The target was the beta subunit of a C-deglycosylation enzyme from Micrococcales.

Target sequence: MLETALREDALTAVPGGFELRLGLPWIRSMPLSSIAGLSVAVDGVGVEPGELSVMLGRRRVQPAALQAEPGWWFVQDRLVLEGQRKLSRGPHDVAVDLLLMVPYLQARPGSPLVLPFHLEARLGLDRVPVPSVSRDVA

Starting minibinder: MSIKEIVEKFYKKSLNPKEKVSGKEKEKIFEYFKKEKFEKMTEEQKEILLYLEFAADLLNGNSPVLRKSARLVFKTLLKILE

Folding the sequences together gives this model.
């Protein structure tokens, strides 16, 4: 849902950059292939496309490759993104732009509805994990 | 007010960047979630109602992007309800 797309524990440091946990901002679980666009900005500076990855188990895929993925983004789960940018301690302004293709809602036959989302949060780096019914999916 | 009439009204609001869905207007959606009405709805009608409620929340967002997504949902719902 919109309120839980960027939760307070979403942003963590990793070697070489950060991880960002993104909840599905839609009311229904979607195929990963429904992600038609995905970009991240931190403190007003975009993460370059080649520096942003989606973590799928042990694999790293570029956002553009998601359209070929067979897996699902469940409403209880968060998608794990990795950005190649080291972040200072403390709060950061995180913005995510997402294009979500909803194939069962068509504007016209053969033309699935594509919905843009812009999600913003001020997130602390490495906040203490908060118990959740959601699971991180990598 | 019928579901179609609510969608028509919210779609018109989505065309004006200053208009939002009030709490009283959302109450019209909530009347359909009452057990006696909701149980009489088809599965398709229930789905439309859920999308309508979600899109109303998108419309009230502080982002032109979220308002655009709400408008697209309302427009699609109107076509389904034709």
């Amino acid at each position: 849902m919109l309120e839980t797309a960027l939760r307070e524990d979403a942003l963590t440091a990793v070697p070489g950059g950060f991880e960002l946990r993104l909840g599905l901002p839609w009311i229904r679980s979607m195929p990963l292939s429904s992600i038609a666009g995905l970009s991240v900005a931190v403190d007003g500076v975009g993460v370059e496309p080649g520096e942003l990855s989606v973590m799928l188990g042990r694999r790293r895929v570029q956002p553009a490759a998601l359209q070929a993925e067979p897996g699902w983004w469940f409403v209880q789960d968060r998608l794990v993104l990795e950005g190649q940018r080291k972040l200072s301690r403390g709060p950061h302004d995180v913005a995510v732009d997402l294009l979500l293709m909803v194939p069962y809602l068509q504007a016209r036959p053969g033309s699935p509805l594509v919905l843009p989302f812009h999600l913003e949060a001020r997130l602390g780096l490495d906040r203490v994990p908060v118990p959740s019914v959601s699971r991180d999916v990598a | 007010m019928s579901i179609k009439e609510i969608v028509e009204k919210f779609y018109k609001k989505s065309l004006n960047p200053k208009e939002k869905v009030s709490g009283k207007e959302k109450e019209k959606i909530f009347e359909y979630f009452k057990k006696e009405k909701f149980e009489k709805m088809t599965e398709e009608q229930k789905e439309i109602l859920l999308y309508l409620e979600f899109a109303a929340d998108l419309l009230n967002g502080n982002s032109p992007v979220l308002r655009k997504s709400a408008r697209l949902v309302f427009k699609t719902l109107l076509k389904i309800l034709e």

All structures and outcomes here were computed, and none was checked by experiment.

In step 1, the S69H variant was predicted to bind far less tightly than the starting design. S69, on binder helix 4, had rested against target L115 and hydrogen-bonded to the backbone of target P116. Histidine gave no reliable complex, perhaps because its ring could not fit so near the target strand.

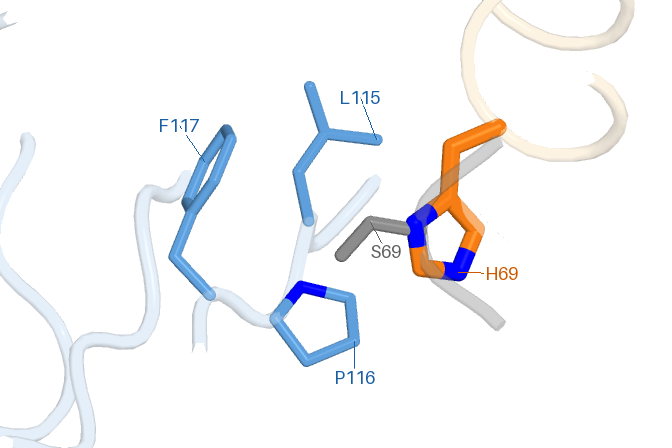
S69H beside target L115, P116 and F117, with the old side chain gray, the new one orange and the target blue. Dashes in these pictures mark polar contacts in a single prediction; the text follows the consensus of the predictions, so the two can differ.

Step 2 brought V65W/L66H and a predicted loss in complex formation. On helix 4, V65 had spanned target P116, F117 and H118, but tryptophan reached only H118. H66 kept leucine's contacts with target L2 and F117 and added a hydrogen bond to the H118 backbone. The poorer fit at 65 may have outweighed that bond.

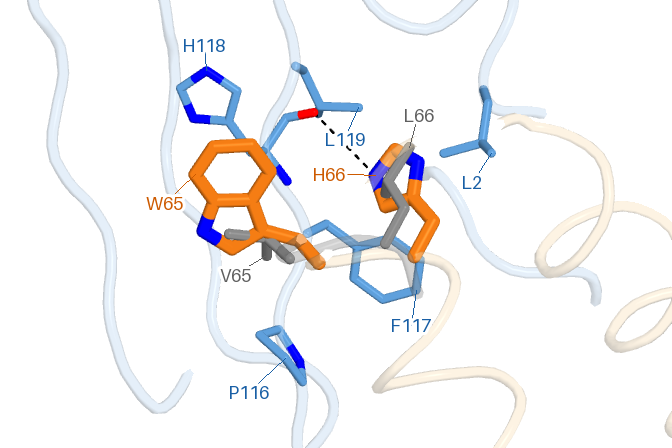
V65W/L66H with target L2 and P116 through L119.

Predicted binding by the L58R variant of step 3 fell far short of the running best, still the starting design. L58, on helix 3, had lain against target L2. Arginine left the binder without a dependable placement, plausibly because a charge suited this hydrophobic spot poorly.

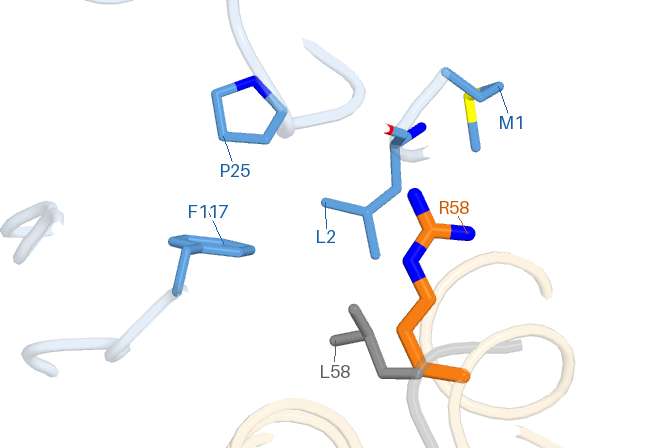
L58R with target M1, L2, P25 and F117.

In step 4, the model suggested that T76A/K79Q raised affinity, and this became the running best. On helix 4, T76 had only grazed target L105 through A107 and L113, and K79 had brushed A107. Now A76 sat against L105 and Q79 hydrogen-bonded to the A107 backbone. Binder E47 also met target Y104, and binder Y51 bonded to the target P103 backbone. The shorter side chains may have let the helix settle closer, though neither was tested alone.

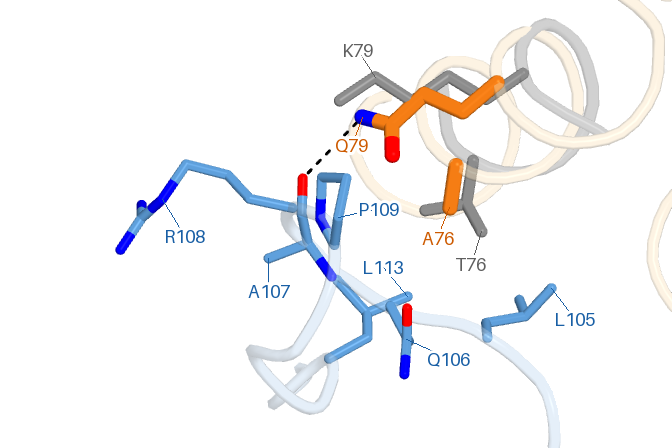
T76A/K79Q with target L105 through P109 and L113.

When F54N/L66Y/S69D was modeled in step 5, the complex was severely destabilized. F54, on helix 3, had covered target W26 and I27, while L66 and S69 had held the region around target F117. No trustworthy arrangement emerged. Losing the ring at 54, enlarging 66 or placing a charge at 69 could each have contributed.

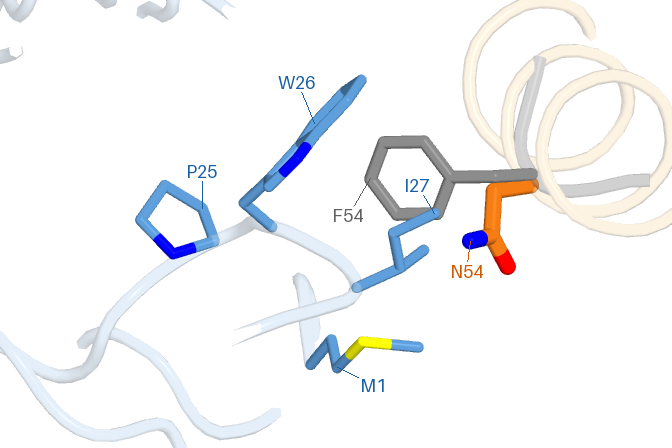
F54N, with the variant laid onto the earlier design's pose, near target M1, P25, W26 and I27.

The F54I/V73S variant of step 6 was expected to bind much less tightly than the running best, and its position on the target was uncertain. Isoleucine lacked the broad face that F54 had offered target W26 and I27. Serine removed the methyl groups that V73, on helix 4, had set against target L105 and L115. Both changes probably thinned the hydrophobic interface.

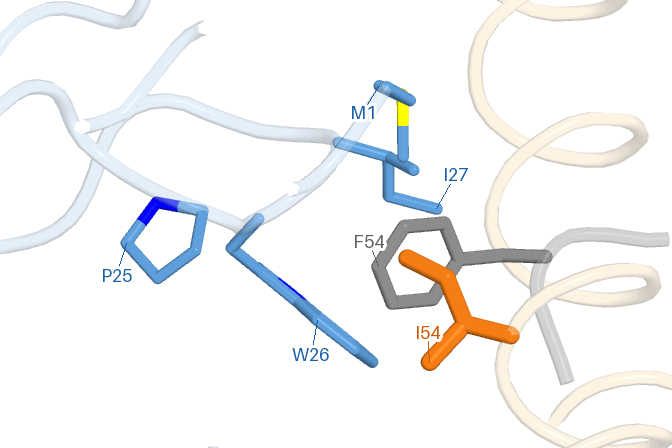
F54I with target M1, P25, W26 and I27.

For L72Q in step 7, the computed consequence was a loss in binding. On helix 4, glutamine kept leucine's contact with target L115 and also reached L113. Both partners were leucines, so the polar amide was probably a poorer match despite its wider reach.

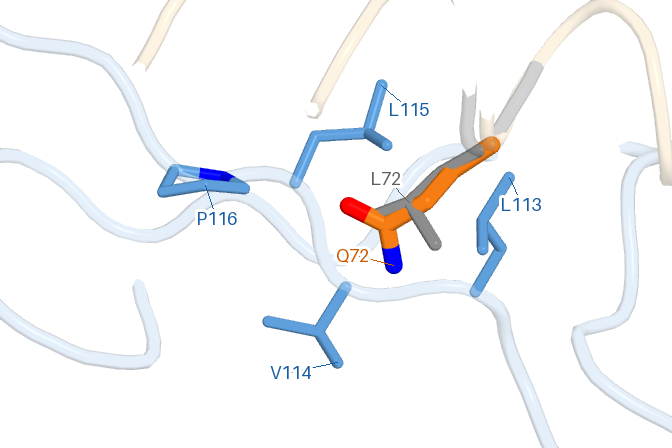
L72Q with target L113 through P116.

In step 8, predicted binding by E47R/I48L/V73T trailed the running best by a wide margin, with no convincing complex. E47, on helix 3, had formed a salt bridge with target R28, so arginine likely turned attraction into repulsion. I48 had only skimmed target Y104, while T73 brought a hydroxyl to the site facing target L105 and L115. Their effects could not be separated.

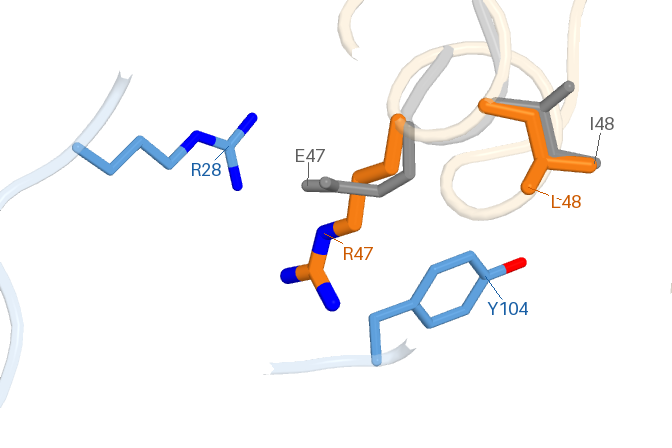
E47R/I48L, with the variant laid onto the earlier design's pose, near target R28 and Y104.

The model suggested that V65T, in step 9, left affinity about where it was, and the running best stayed unchanged. Threonine, branched and sized like valine, kept the contacts with target P116, F117 and H118. Shape seemed to matter more here than a fully nonpolar surface.

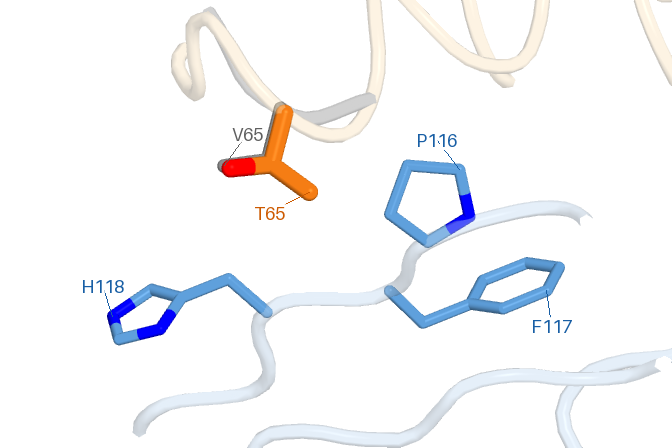
V65T with target P116, F117 and H118.

Modeling Y51K/Q79R in step 10 greatly destabilized the complex, leaving no credible binding mode. Y51, on helix 3, had nestled among target W26, Y104 and L105, and Q79 had bonded to the target A107 backbone. Lysine could hardly replace a ring in that hydrophobic cluster, and both new positive charges may have been unwelcome near target R28 and R108.

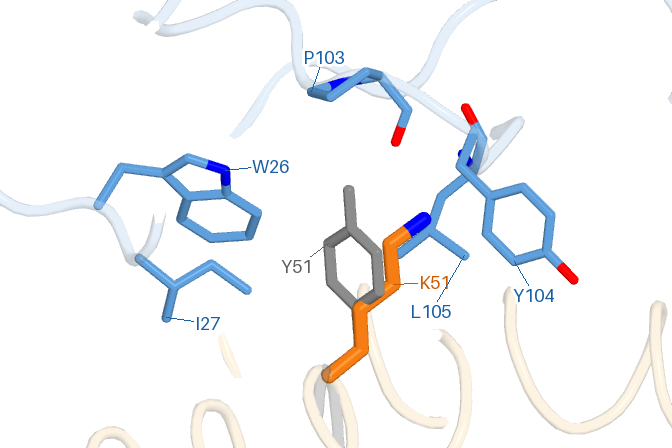
Y51K, with the variant laid onto the earlier design's pose, near target W26, I27, P103, Y104 and L105.

In step 11, F54W/L58R/L72K was predicted to bind far less tightly than the running best. W54 added target F117 to its partners, and K72 spread over target L113, L115 and P116 and bonded to the V114 backbone. However, R58 scarcely reached target L2, and binder Y51 lost its bond to target P103. Since L58R had been damaging alone, it was a likely contributor.

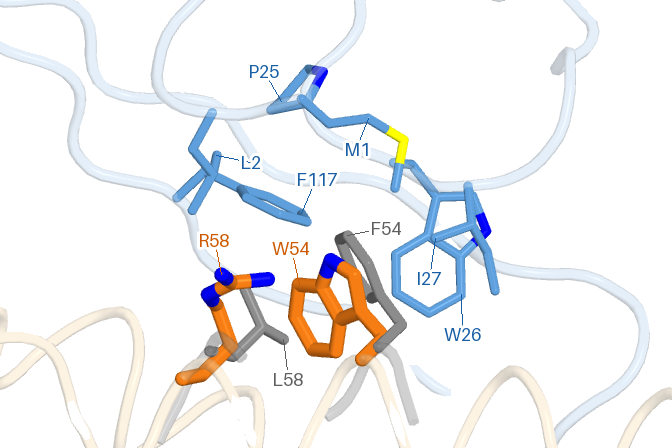
F54W/L58R with target M1, L2, P25, W26, I27 and F117.

V65H, in step 12, produced a large predicted loss in complex formation. Like tryptophan earlier, histidine touched target H118 but gave up P116 and F117. This single mutation supported the idea that a ring fitted here less well than a compact, branched side chain.

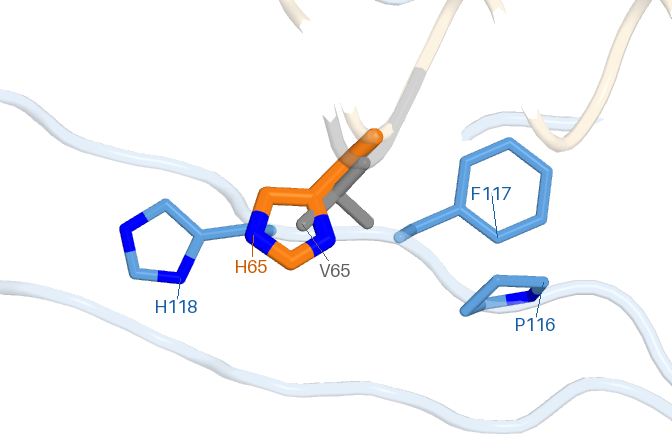
V65H with target P116, F117 and H118.

Computed binding by Y51W/F54Y/Q79A in step 13 lagged far behind the running best, and the binder could not be placed with confidence. Both rings that had met target W26 grew larger, which may have crowded them. Alanine also lacked the amide that had bonded to the target A107 backbone.

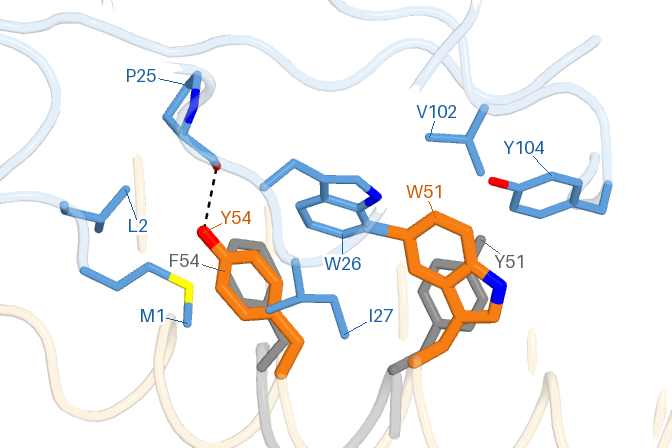
Y51W/F54Y with target M1, L2, P25, W26, I27, V102 and Y104.

For step 14, the model suggested that I48M/Y51W lowered affinity. W51 still lay among target W26, Y104 and L105 and added I27, but lost the bond to the P103 backbone. M48 made no lasting contact, and binder E47 left target Y104. Tryptophan could evidently be accommodated, though perhaps less comfortably than tyrosine.

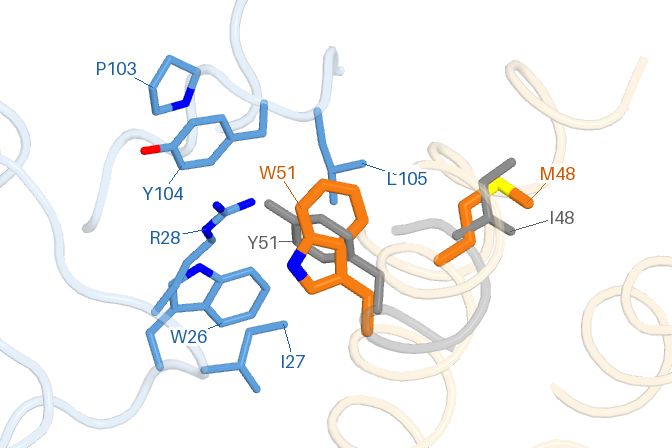
I48M/Y51W with target W26, I27, R28, P103, Y104 and L105.

When E44Q was modeled in step 15, the complex was essentially unaffected, and the mutation was not kept. On helix 3, glutamine dropped the hydrogen bond from E44 to target Y104. Binder E47 also left Y104, and binder Y51 lost its bond to target P103, so these interactions appeared dispensable.

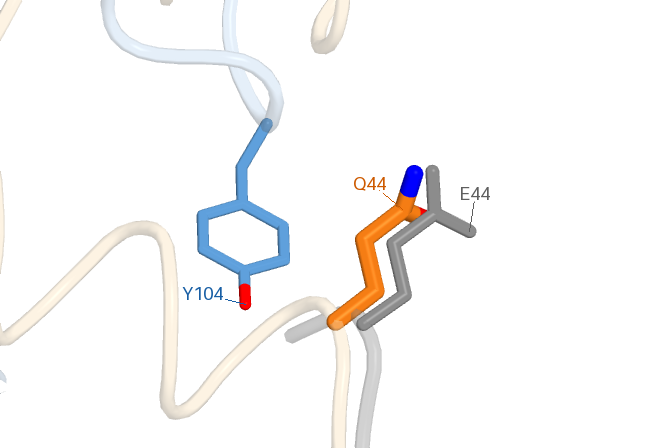
E44Q with target Y104.

The L66N variant of step 16 was predicted to bind more tightly than the running best and replaced it. Asparagine traded leucine's contacts with target L2 and F117 for a hydrogen bond to the H118 backbone, and binder F54 gained contact with target P25. The E47 and Y51 interactions lost in step 15 disappeared here too. A short amide seemed well suited to the target strand's exposed backbone.

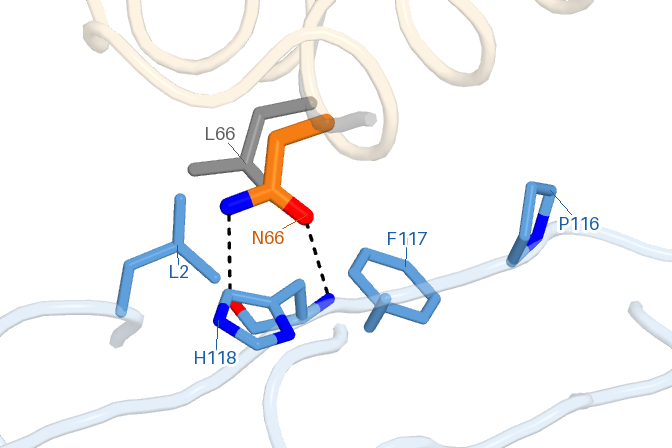
L66N with target L2, P116, F117 and H118.

In step 17, L58F/N66V/L72M led to a predicted loss in binding. F58 met target L2 and F117 as leucine had, and M72 added target P116, but binder F54 lost contact with F117. V66 touched target L2 and could not bond to the H118 backbone, which may have undone the previous gain.

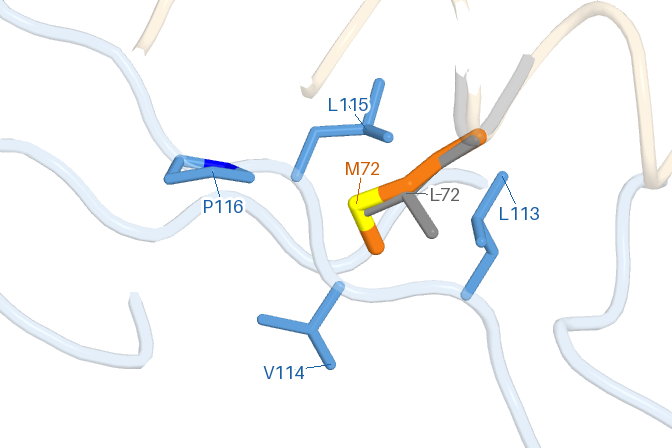
L72M with target L113 through P116.

Predicted binding by E31D/L50E/V65T in step 18 surpassed that of the running best, and all three mutations were carried forward. On helix 3, L50 had hardly reached target I27, whereas E50 formed a salt bridge with target R28. Position 31, on helix 2, had no steady contact before or after, and T65 kept valine's partners. The salt bridge was the likeliest cause, although L50E was never isolated.

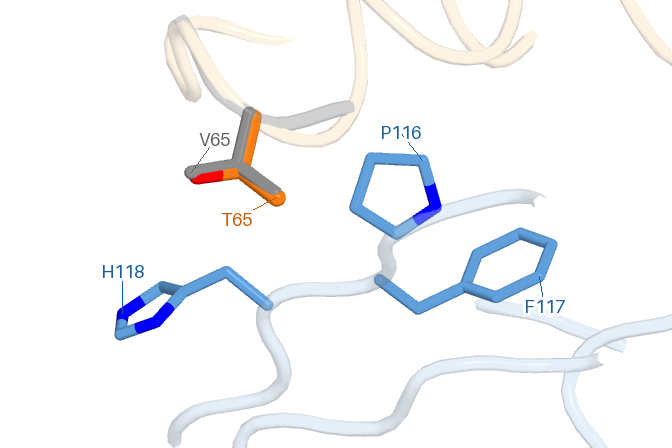
V65T with target P116, F117 and H118.

In step 19, the model suggested that S69A left affinity roughly unchanged, and serine was retained. Alanine touched target P116 but lost the backbone hydrogen bond and the contact with target L115. Set beside S69H, this implied that small size mattered more than the hydroxyl.

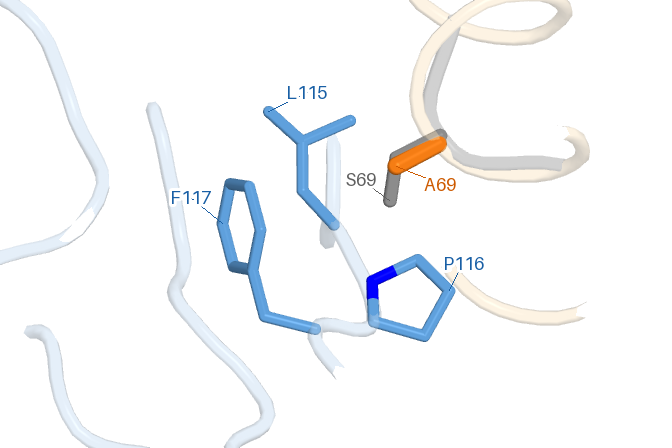
S69A with target L115, P116 and F117.

The overall best was the step 18 design, carrying E31D/L50E/V65T/L66N/T76A/K79Q. It had a confidently modeled interface and was predicted to bind far better than the starting design.

Final sequence: MSIKEIVEKFYKKSLNPKEKVSGKEKEKIFDYFKKEKFEKMTEEQKEILEYLEFAADLLNGNSPTNRKSARLVFKALLQILE

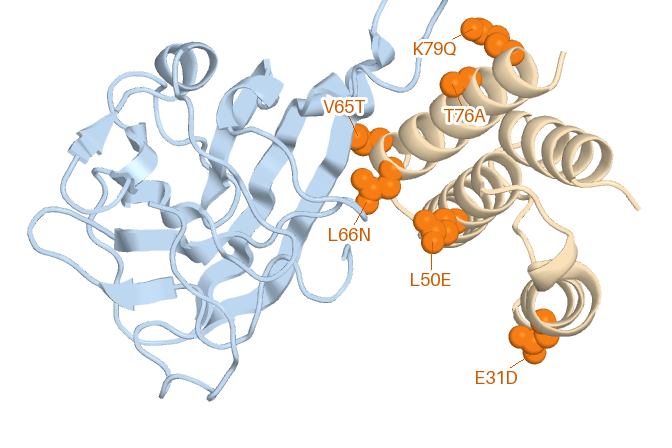
The final complex, with the target pale blue, the binder pale orange and side chains that differ from the start as orange spheres.

The predictions favored a hydrophobic center on binder helices 3 and 4. Y51 and F54 supplied rings around target W26 and I27, L58 covered target L2 and F117, and L72 and V73 met target L115. Along target P116 through H118, the preference was for valine or threonine at binder position 65, asparagine at 66 to bond with the backbone, and serine or alanine at 69. At the edges, the favored designs had glutamate at 50 facing target R28, and alanine at 76 together with glutamine at 79 by target L105 and A107.

The predictions argued against rings at binder positions 65 and 69, arginine at 58 and glutamine at 72. On the weaker evidence of combined mutations, they also disfavored replacing Y51 or F54, making 73 polar and placing a positive charge opposite target R28.